# A nanobody against ThiS, swap by swap

An arginine on a strand of ThiS, a sulfur carrier protein from Natronospirillum, offers a binder a positive charge, a long side chain to lean on and a backbone to pair with. The starting nanobody uses all three. Every binding verdict here comes from assessing a computed structure, and nothing is measured.

Target sequence: MSTARQTHTEQDIIKVSVQGARHRLPAGQTLSDALTELGLIGTGSQSGGVALAVNQEVVPASEWPQRTLVDGDQIQLFQAIAGG

Starting nanobody: DVQLVESGGGLVQPGGSLRLSCAASGRPVSGLPNGWFRQAPGKAREFVVAINRRGNTADAVSLEGRFTISRDNAKNTVYLQINSLRPEDTAVYYCASTGSRLFYTVIDAAYVDYWGQGTLVTVSS

Co-folded model of the target and the binder:
Amino acid sequence: MSTARQTHTEQDIIKVSVQGARHRLPAGQTLSDALTELGLIGTGSQSGGVALAVNQEVVPASEWPQRTLVDGDQIQLFQAIAGG
Amino acid sequence: DVQLVESGGGLVQPGGSLRLSCAASGRPVSGLPNGWFRQAPGKAREFVVAINRRGNTADAVSLEGRFTISRDNAKNTVYLQINSLRPEDTAVYYCASTGSRLFYTVIDAAYVDYWGQGTLVTVSS
């Protein structure tokens, strides 16, 4: 009478903190993907003067498409304050 | 124009659970971000939980996962489930919405476009 139990991998969810809000995101997203989905940067690719740190280490915008997020990552956004 | 009406607040005992409702009109809750904030006496309004247009959620780290958001598109209503209630959860709870698809606009109170009137939750001490 027992049917075979369907095994299936649920999508892995990671928890990433952004400015004190914990986000539940699918595993495997890059920093660029996550920021776009969350609406934290625009899709126009022009810099708006936003700087970003992951785990207290600044991540240049050129690296955002390649930085894969992992569970527990802490992201801080701040407006870059130009010295001039 | 968007109107948000919260309900479900009341007096509850510590350790209990409560479900708040936010009935929306003027706009579907589907396809846009929705969120909940709260304001305790003498404190600033703070972010609690939000859901983006795709169903992904965010919650305030300080609240330790005790708050869950969901929505019912057929009833155009957003819900807040509060579990393991504590006296410090006593606050007025506000539903928040925005005309933007950007999720951050319901996580930072400065970017919220629409607020409900609030519903009071009191947890006995």
């Amino acid at each position: 009478m027992s049917t075979a139990r369907q095994t299936h991998t649920e999508q892995d969810i990671i928890k990433v903190s952004v400015q004190g809000a914990r986000h539940r995101l699918p595993a495997g997203q890059t920093l660029s993907d996550a920021l776009t989905e969350l609406g934290l940067i625009g899709t126009g690719s022009q810099s708006g003067g936003v700087a970003l740190a992951v785990n207290q280490e600044v991540v240049p915008a050129s690296e955002w498409p390649q930085r894969t997020l992992v569970d527990g990552d802490q992201i801080q956004l701040f407006q870059a304050i130009a010295g001039g | 124009d968007v109107q948000l009406v919260e309900s479900g607040g009341g007096l509850v005992q510590p350790g209990g659970s409560l479900r708040l409702s936010c009935a929306a009109s003027g706009r579907p809750v589907s396809g846009l971000p929705n969120g909940w904030f709260r304001q305790a006496p003498g404190k600033a309004r703070e972010f609690v939980v939000a859901i983006n247009r795709r169903g992904n959620t965010a919650d305030a780290v300080s609240l330790e996962g005790r708050f869950t958001i969901s929505r019912d598109n057929a009833k155009n209503t957003v819900y807040l489930q509060i579990n393991s209630l504590r006296p410090e959860d006593t606050a007025v709870y506000y539903c928040a919405s925005t005309g933007s698809r950007l999720f951050y606009t319901v996580i930072d109170a400065a970017y919220v476009d629409y607020w409900g009137q609030g519903t009071l939750v009191t947890v006995s001490s």

Numbering runs sequentially along each chain, without an antibody scheme, and every swap is in the binder.

The binder's T57, D59 and V61 form backbone hydrogen bonds with target R24, R22 (that arginine) and G20, respectively. Binder R54 and N56, in CDR2, reach target E37 on a helix. CDR3 residues 102 to 104 cover target H23, L38, G39 and L40.

## R54->H, D59->L and L102->I

Binder R54 and D59 form salt bridges with target E37 and R22, respectively, and binder L102 rests on target G39. Relative to the start, this mutant is predicted to bind worse.

It has no reliable placement on the target. Losing both charge pairs is a plausible cause, since leucine is neutral and histidine mostly so, but the three swaps cannot be separated.

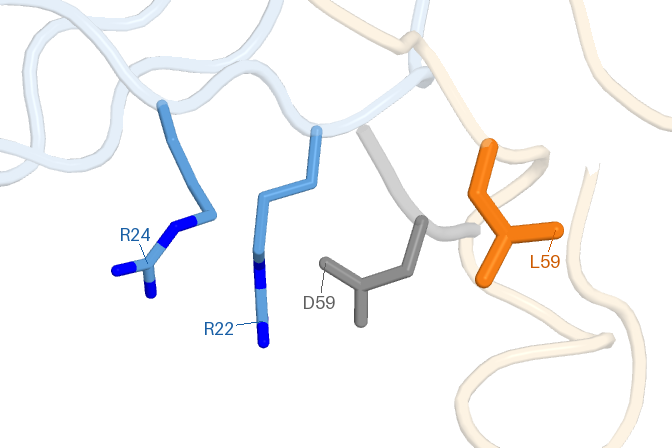
D59->L near target R22 and R24, with the old side chain gray, the new one orange and target residues blue. These views use one predicted model apiece and draw its polar contacts as dashes; the text follows the consensus of the predictions, so the two can differ.

## R54->Y and D59->S

The same two charged residues, partners of target E37 and R22, become polar but neutral. Put simply, these swaps are predicted to make the binder stick less tightly.

Again no dependable pose emerges, suggesting that hydroxyl groups cannot stand in for both charges. The starting design stays.

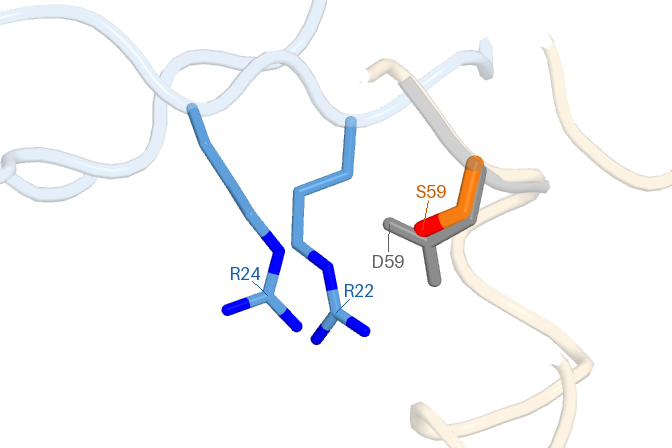
D59->S, overlaid on the earlier pose, near target R22 and R24.

## N56->L and T98->S

Binder N56 hydrogen-bonds to target E37, while T98 has no steady target contact. With these swaps, the binder is expected to hold the target more firmly, and both carry forward.

L56 packs against target E37, S98 stays clear, and binder Y104 loses its packing on target L40. A nonpolar contact may be worth more here than an exposed hydrogen bond that competes with water, although S98 could contribute indirectly.

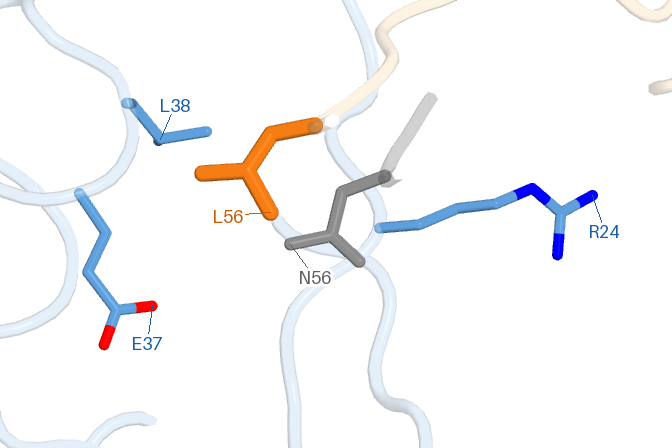
N56->L near target R24, E37 and L38.

## R101->G and L102->F

Binder R101 has no lasting target contact, and L102 now only grazes target G39. Relative to the best design so far, the mutant is predicted to bind better, so both swaps are kept.

F102 packs on target T43, while G101 stays off the target. The larger ring may reach more surface, and glycine may let the loop bend to place it.

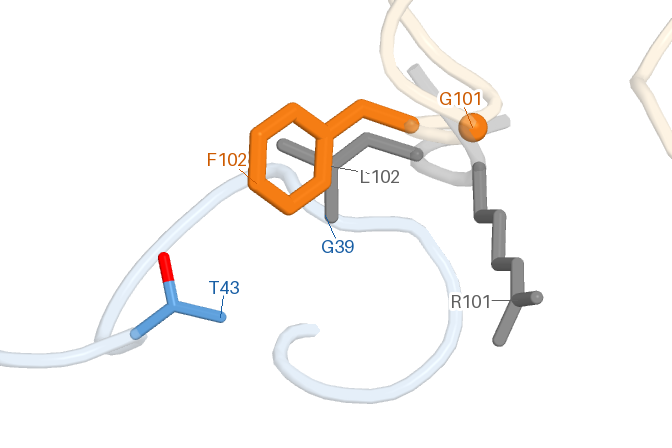
L102->F and R101->G near target G39 and T43, with the old binder overlaid on the new pose.

## N52->D, F103->I and Y104->S

Binder F103 packs on target H23 and L38, Y104 at this stage lies against target L40, and N52 has no steady partner. Put simply, the three swaps are predicted to tighten binding, and all join the best design so far.

D52 stays off the target, and I103 keeps only target L38. S104 packs on target L40, pairs backbones with L38, and also hydrogen-bonds to the backbone of L38 and G39. Binder F102 gains packing on target E37 and L38, and binder I107 on target A21. Smaller side chains may let CDR3 settle closer, though no single swap can take the credit.

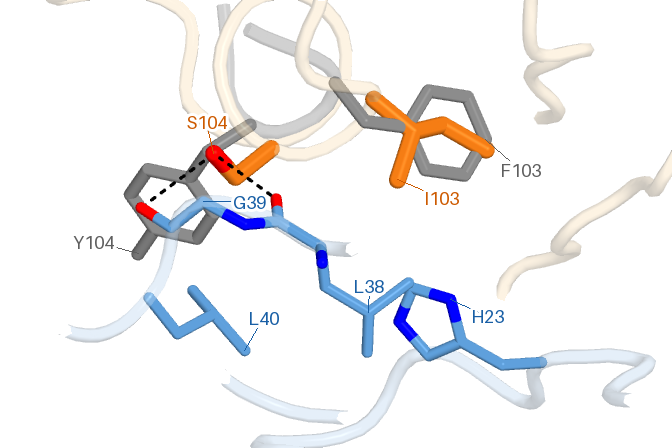
Y104->S and F103->I near target H23, L38, G39 and L40.

## G99->P and A110->S

Neither of these CDR3 residues steadily touches the target. With these swaps, the binder is expected to hold the target about as firmly, and they are not kept.

The replacements make no steady contact either. Proline restricts a backbone far more than glycine, but the loop appears to accommodate it.

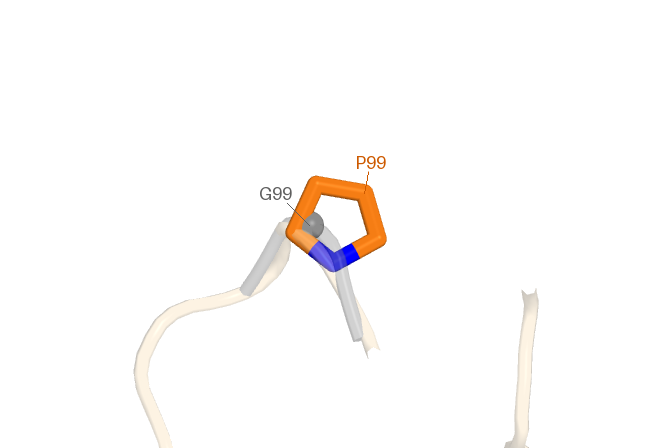
G99->P, with no target residue close enough to draw.

## P33->V and G99->P

Binder P33, in CDR1, sits off the interface, as does G99. Relative to the best design so far, the mutant is predicted to bind about the same, and it is set aside.

Neither new residue engages the target, which probably explains why removing one proline and adding another matters little.

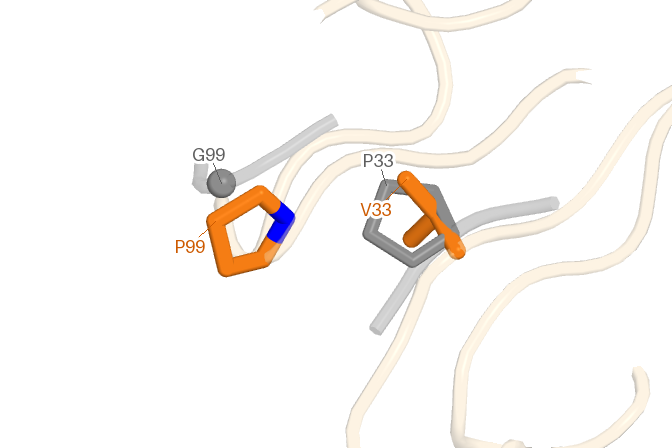
P33->V and G99->P, with no target residue close enough to draw.

## G31->T and G99->P

These glycines, in CDR1 and CDR3, have no regular target partners. Put simply, the swaps leave predicted binding much as before, and neither is adopted.

T31 and P99 also stay clear of the target. This pose apparently does not need glycine's flexibility at either position.

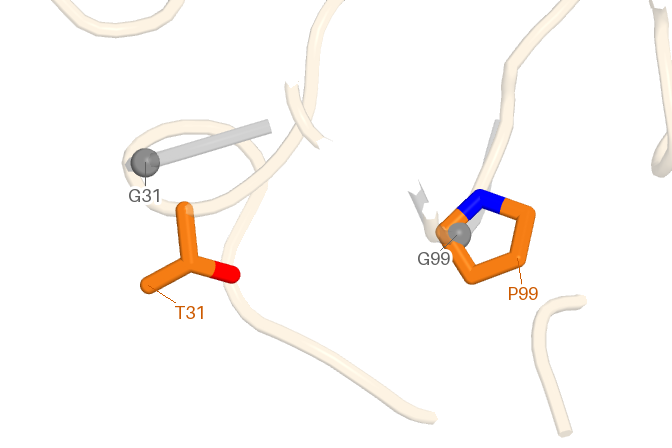
G31->T and G99->P, with no target residue close enough to draw.

## R54->L and I107->T

Binder R54 makes the salt bridge with target E37, and I107 packs on target A21. With these swaps, the binder is expected to hold the target less firmly, so they are dropped.

L54 has no steady contact, and T107 merely brushes target H23. Either the lost charge pair or the lost nonpolar contact could be responsible. A pose survives, so the arginine is not essential for placing this binder.

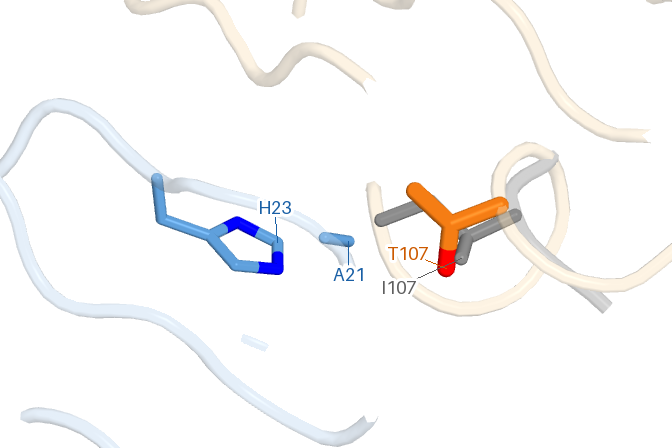
I107->T near target A21 and H23.

## A58->H and D59->Q

Binder A58 packs on target H23, and D59 engages target R22 through backbone, packing and charge. Relative to the best design so far, the mutant is predicted to bind far worse and is rejected.

No trustworthy pose remains. Histidine may crowd the paired backbones, while glutamine lacks the negative charge that complements arginine.

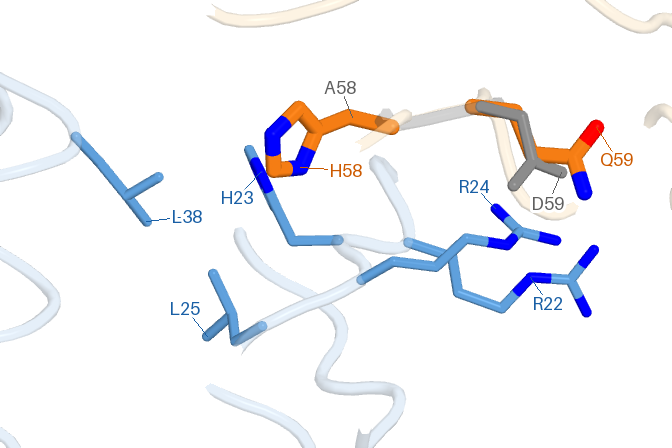
D59->Q and A58->H, overlaid on the earlier pose, near target R22, H23, R24, L25 and L38.

## P33->V, G99->P and A110->S

None of these three binder residues has a steady target contact. Put simply, the combination is predicted to stick about as tightly as the best design so far, which stays.

The new side chains remain off the interface, and combining them reveals no hidden benefit.

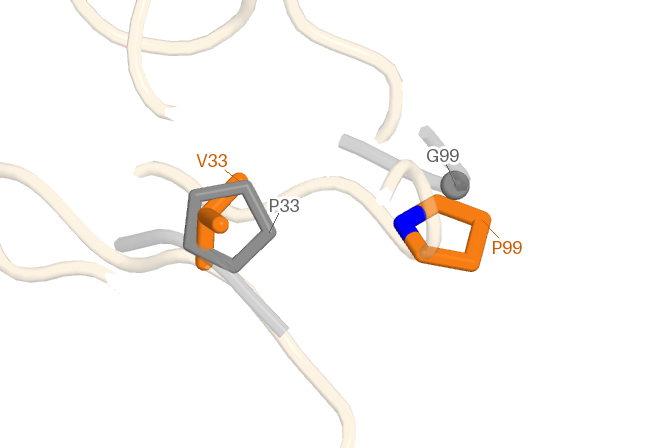
P33->V and G99->P, with no target residue close enough to draw.

## T57->R and S104->W

Binder T57 pairs backbones with target R24. S104 hydrogen-bonds to the backbone of target L38 and G39 and packs on L40. With these swaps, the binder is expected to grip less firmly, and neither is retained.

R57 preserves its backbone bond. W104 packs on target V18, Q19 and L40 and still pairs backbones with L38, but serine's additional hydrogen bonds disappear. Broader packing may not repay that loss, and a positive charge near target R24 could also hurt.

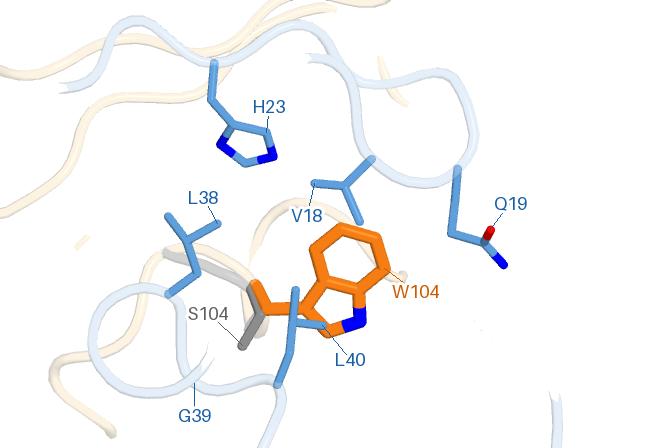
S104->W near target V18, Q19, H23, L38, G39 and L40.

## F102->L, S104->F and A110->Q

Binder F102 covers target E37, L38 and G39, S104 bonds to the backbone of the last two, and A110 is off the interface. Relative to the best design so far, predicted binding is worse, and the mutant is discarded.

L102 reaches only target G39, and Q110 has no steady contact. F104 packs on target G39 and L40 and pairs backbones with L38, but lacks serine's extra bonds. Binder I107 also leaves target A21. As with tryptophan, a ring at 104 may stop the loop from seating closely.

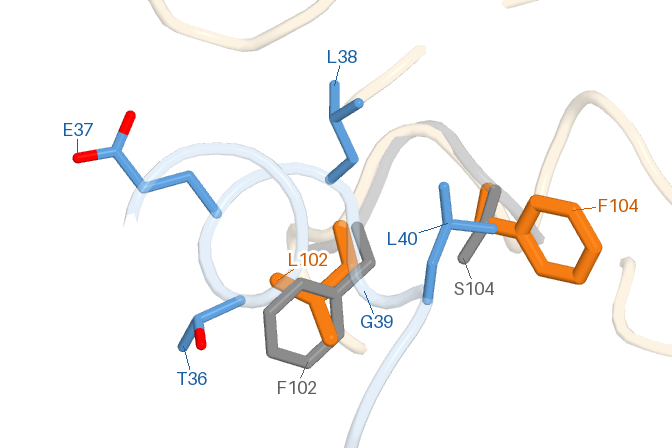
F102->L and S104->F near target T36, E37, L38, G39 and L40.

## A58->V and D59->M

Binder A58 rests on target H23, beside the salt bridge from D59 to target R22. Put simply, these swaps are predicted to make the binder stick far less tightly, and they go no further.

The mutant cannot be placed with confidence. Methionine cannot replace the charge, and even valine may be too bulky at 58.

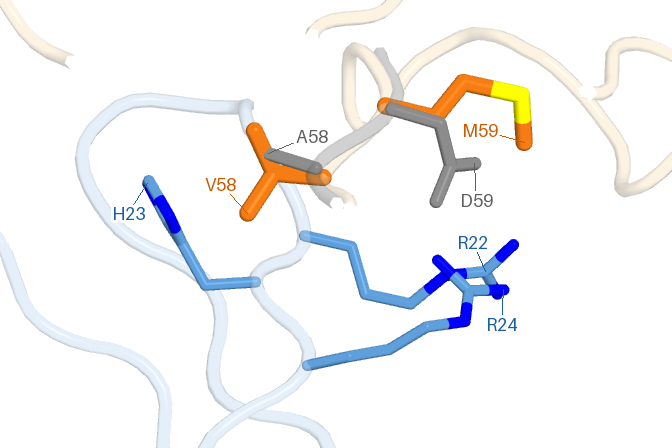
D59->M and A58->V, overlaid on the earlier pose, near target R22, H23 and R24.

## L56->A and D59->Q

Binder L56 now packs on target P26, while D59 holds target R22. With these swaps, the binder is expected to hold the target far less firmly, so both are dropped.

The pose becomes uncertain even with A58 intact. That strengthens the case for aspartate at 59, although shortening L56 could add to the loss.

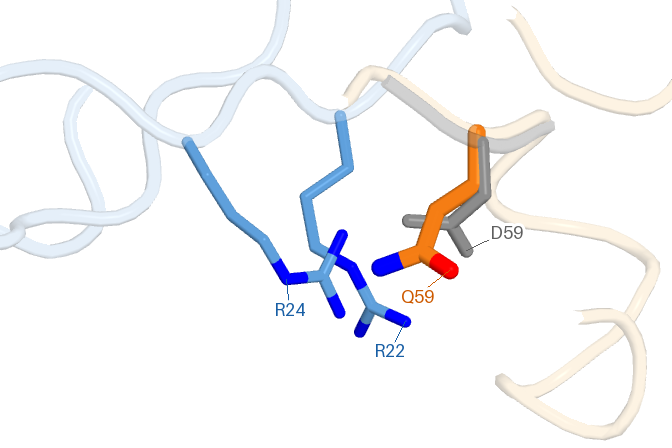
D59->Q, overlaid on the earlier pose, near target R22 and R24.

## F102->S and I103->S

Binder F102 and I103 both pack on target L38, and F102 also touches target E37 and G39. Relative to the best design so far, the mutant is predicted to bind worse and is not kept.

S102 has no steady contact, and S103 only skims target E37. Binder S104 also loses its bonds to target L38 and its packing on L40. The larger side chains probably hold their neighbor in position.

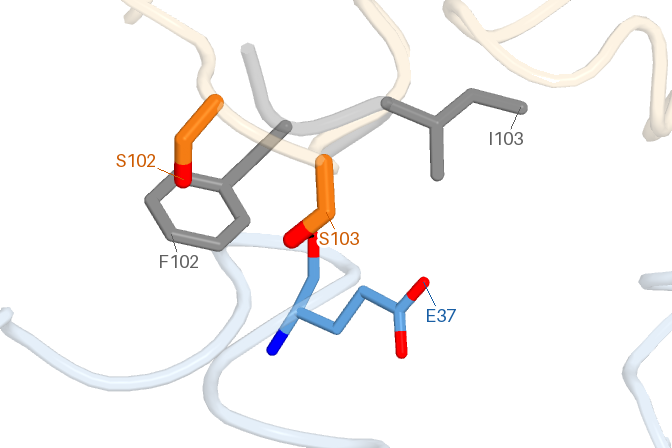
F102->S and I103->S near target E37, with the old binder overlaid on the new pose.

## L56->F and F102->E

Binder L56 leans on target P26, and F102 spans target E37, L38 and G39. Put simply, the swaps leave predicted binding about the same, and the best design so far stands.

F56 packs on target I13, L25 and P26, while E102 keeps target L38 and G39. A gain at 56 may offset a loss at 102, or both swaps may be neutral.

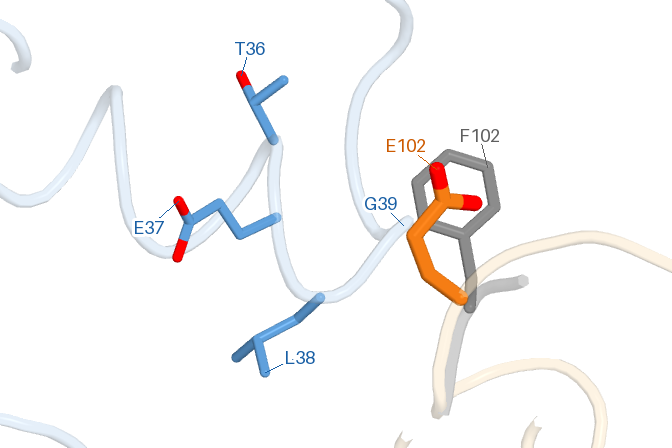
F102->E near target T36, E37, L38 and G39.

## A58->N and I103->L

Binder A58 sits against target H23, and I103 against target L38. With these swaps, the binder is expected to hold the target far less firmly, and they are rejected.

No convincing pose is found, although D59 remains. Since I103->L is conservative, crowding at 58 is the likelier cause, but neither swap is tested alone.

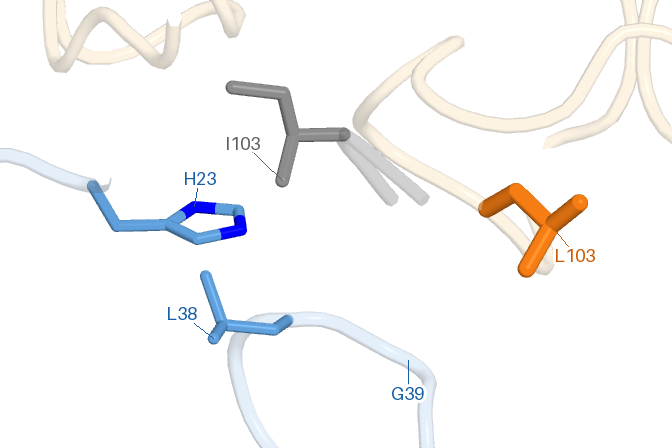
I103->L, overlaid on the earlier pose, near target H23, L38 and G39.

## The resulting design

The overall best carries N52->D, N56->L, T98->S, R101->G, L102->F, F103->I and Y104->S. It is predicted to bind far better than the start, with moderate confidence in its interface.

Final nanobody: DVQLVESGGGLVQPGGSLRLSCAASGRPVSGLPNGWFRQAPGKAREFVVAIDRRGLTADAVSLEGRFTISRDNAKNTVYLQINSLRPEDTAVYYCASSGSGFISTVIDAAYVDYWGQGTLVTVSS

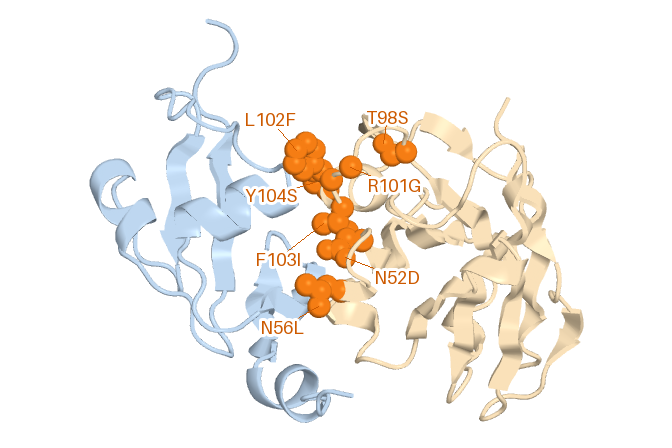
The whole final complex, with the target pale blue, the binder pale orange and side chains that differ from the start as orange spheres.

## What this target wants

The predictions favor backbone pairing from binder positions 57, 59 and 61 to target R24, R22 and G20, with a small alanine at 58 against target H23 and aspartate at 59 for target R22. Every mutant that changes 58 or 59 loses a reliable pose, though each carries another swap too. They also favor arginine at 54 for target E37 and a sizable nonpolar residue at 56 near target P26.

In CDR3, the predictions favor packing around target L38 from F102 and I103, with some latitude at 102. Serine at 104 suits the accessible backbone of target L38 and G39, and isoleucine at 107 suits target A21. Swaps tried at binder positions 31, 33, 99 and 110 bring no predicted gain. On this computed evidence, avoid enlarging 58, neutralizing 59, shrinking 102 and 103 together, or putting a bulky ring at 104.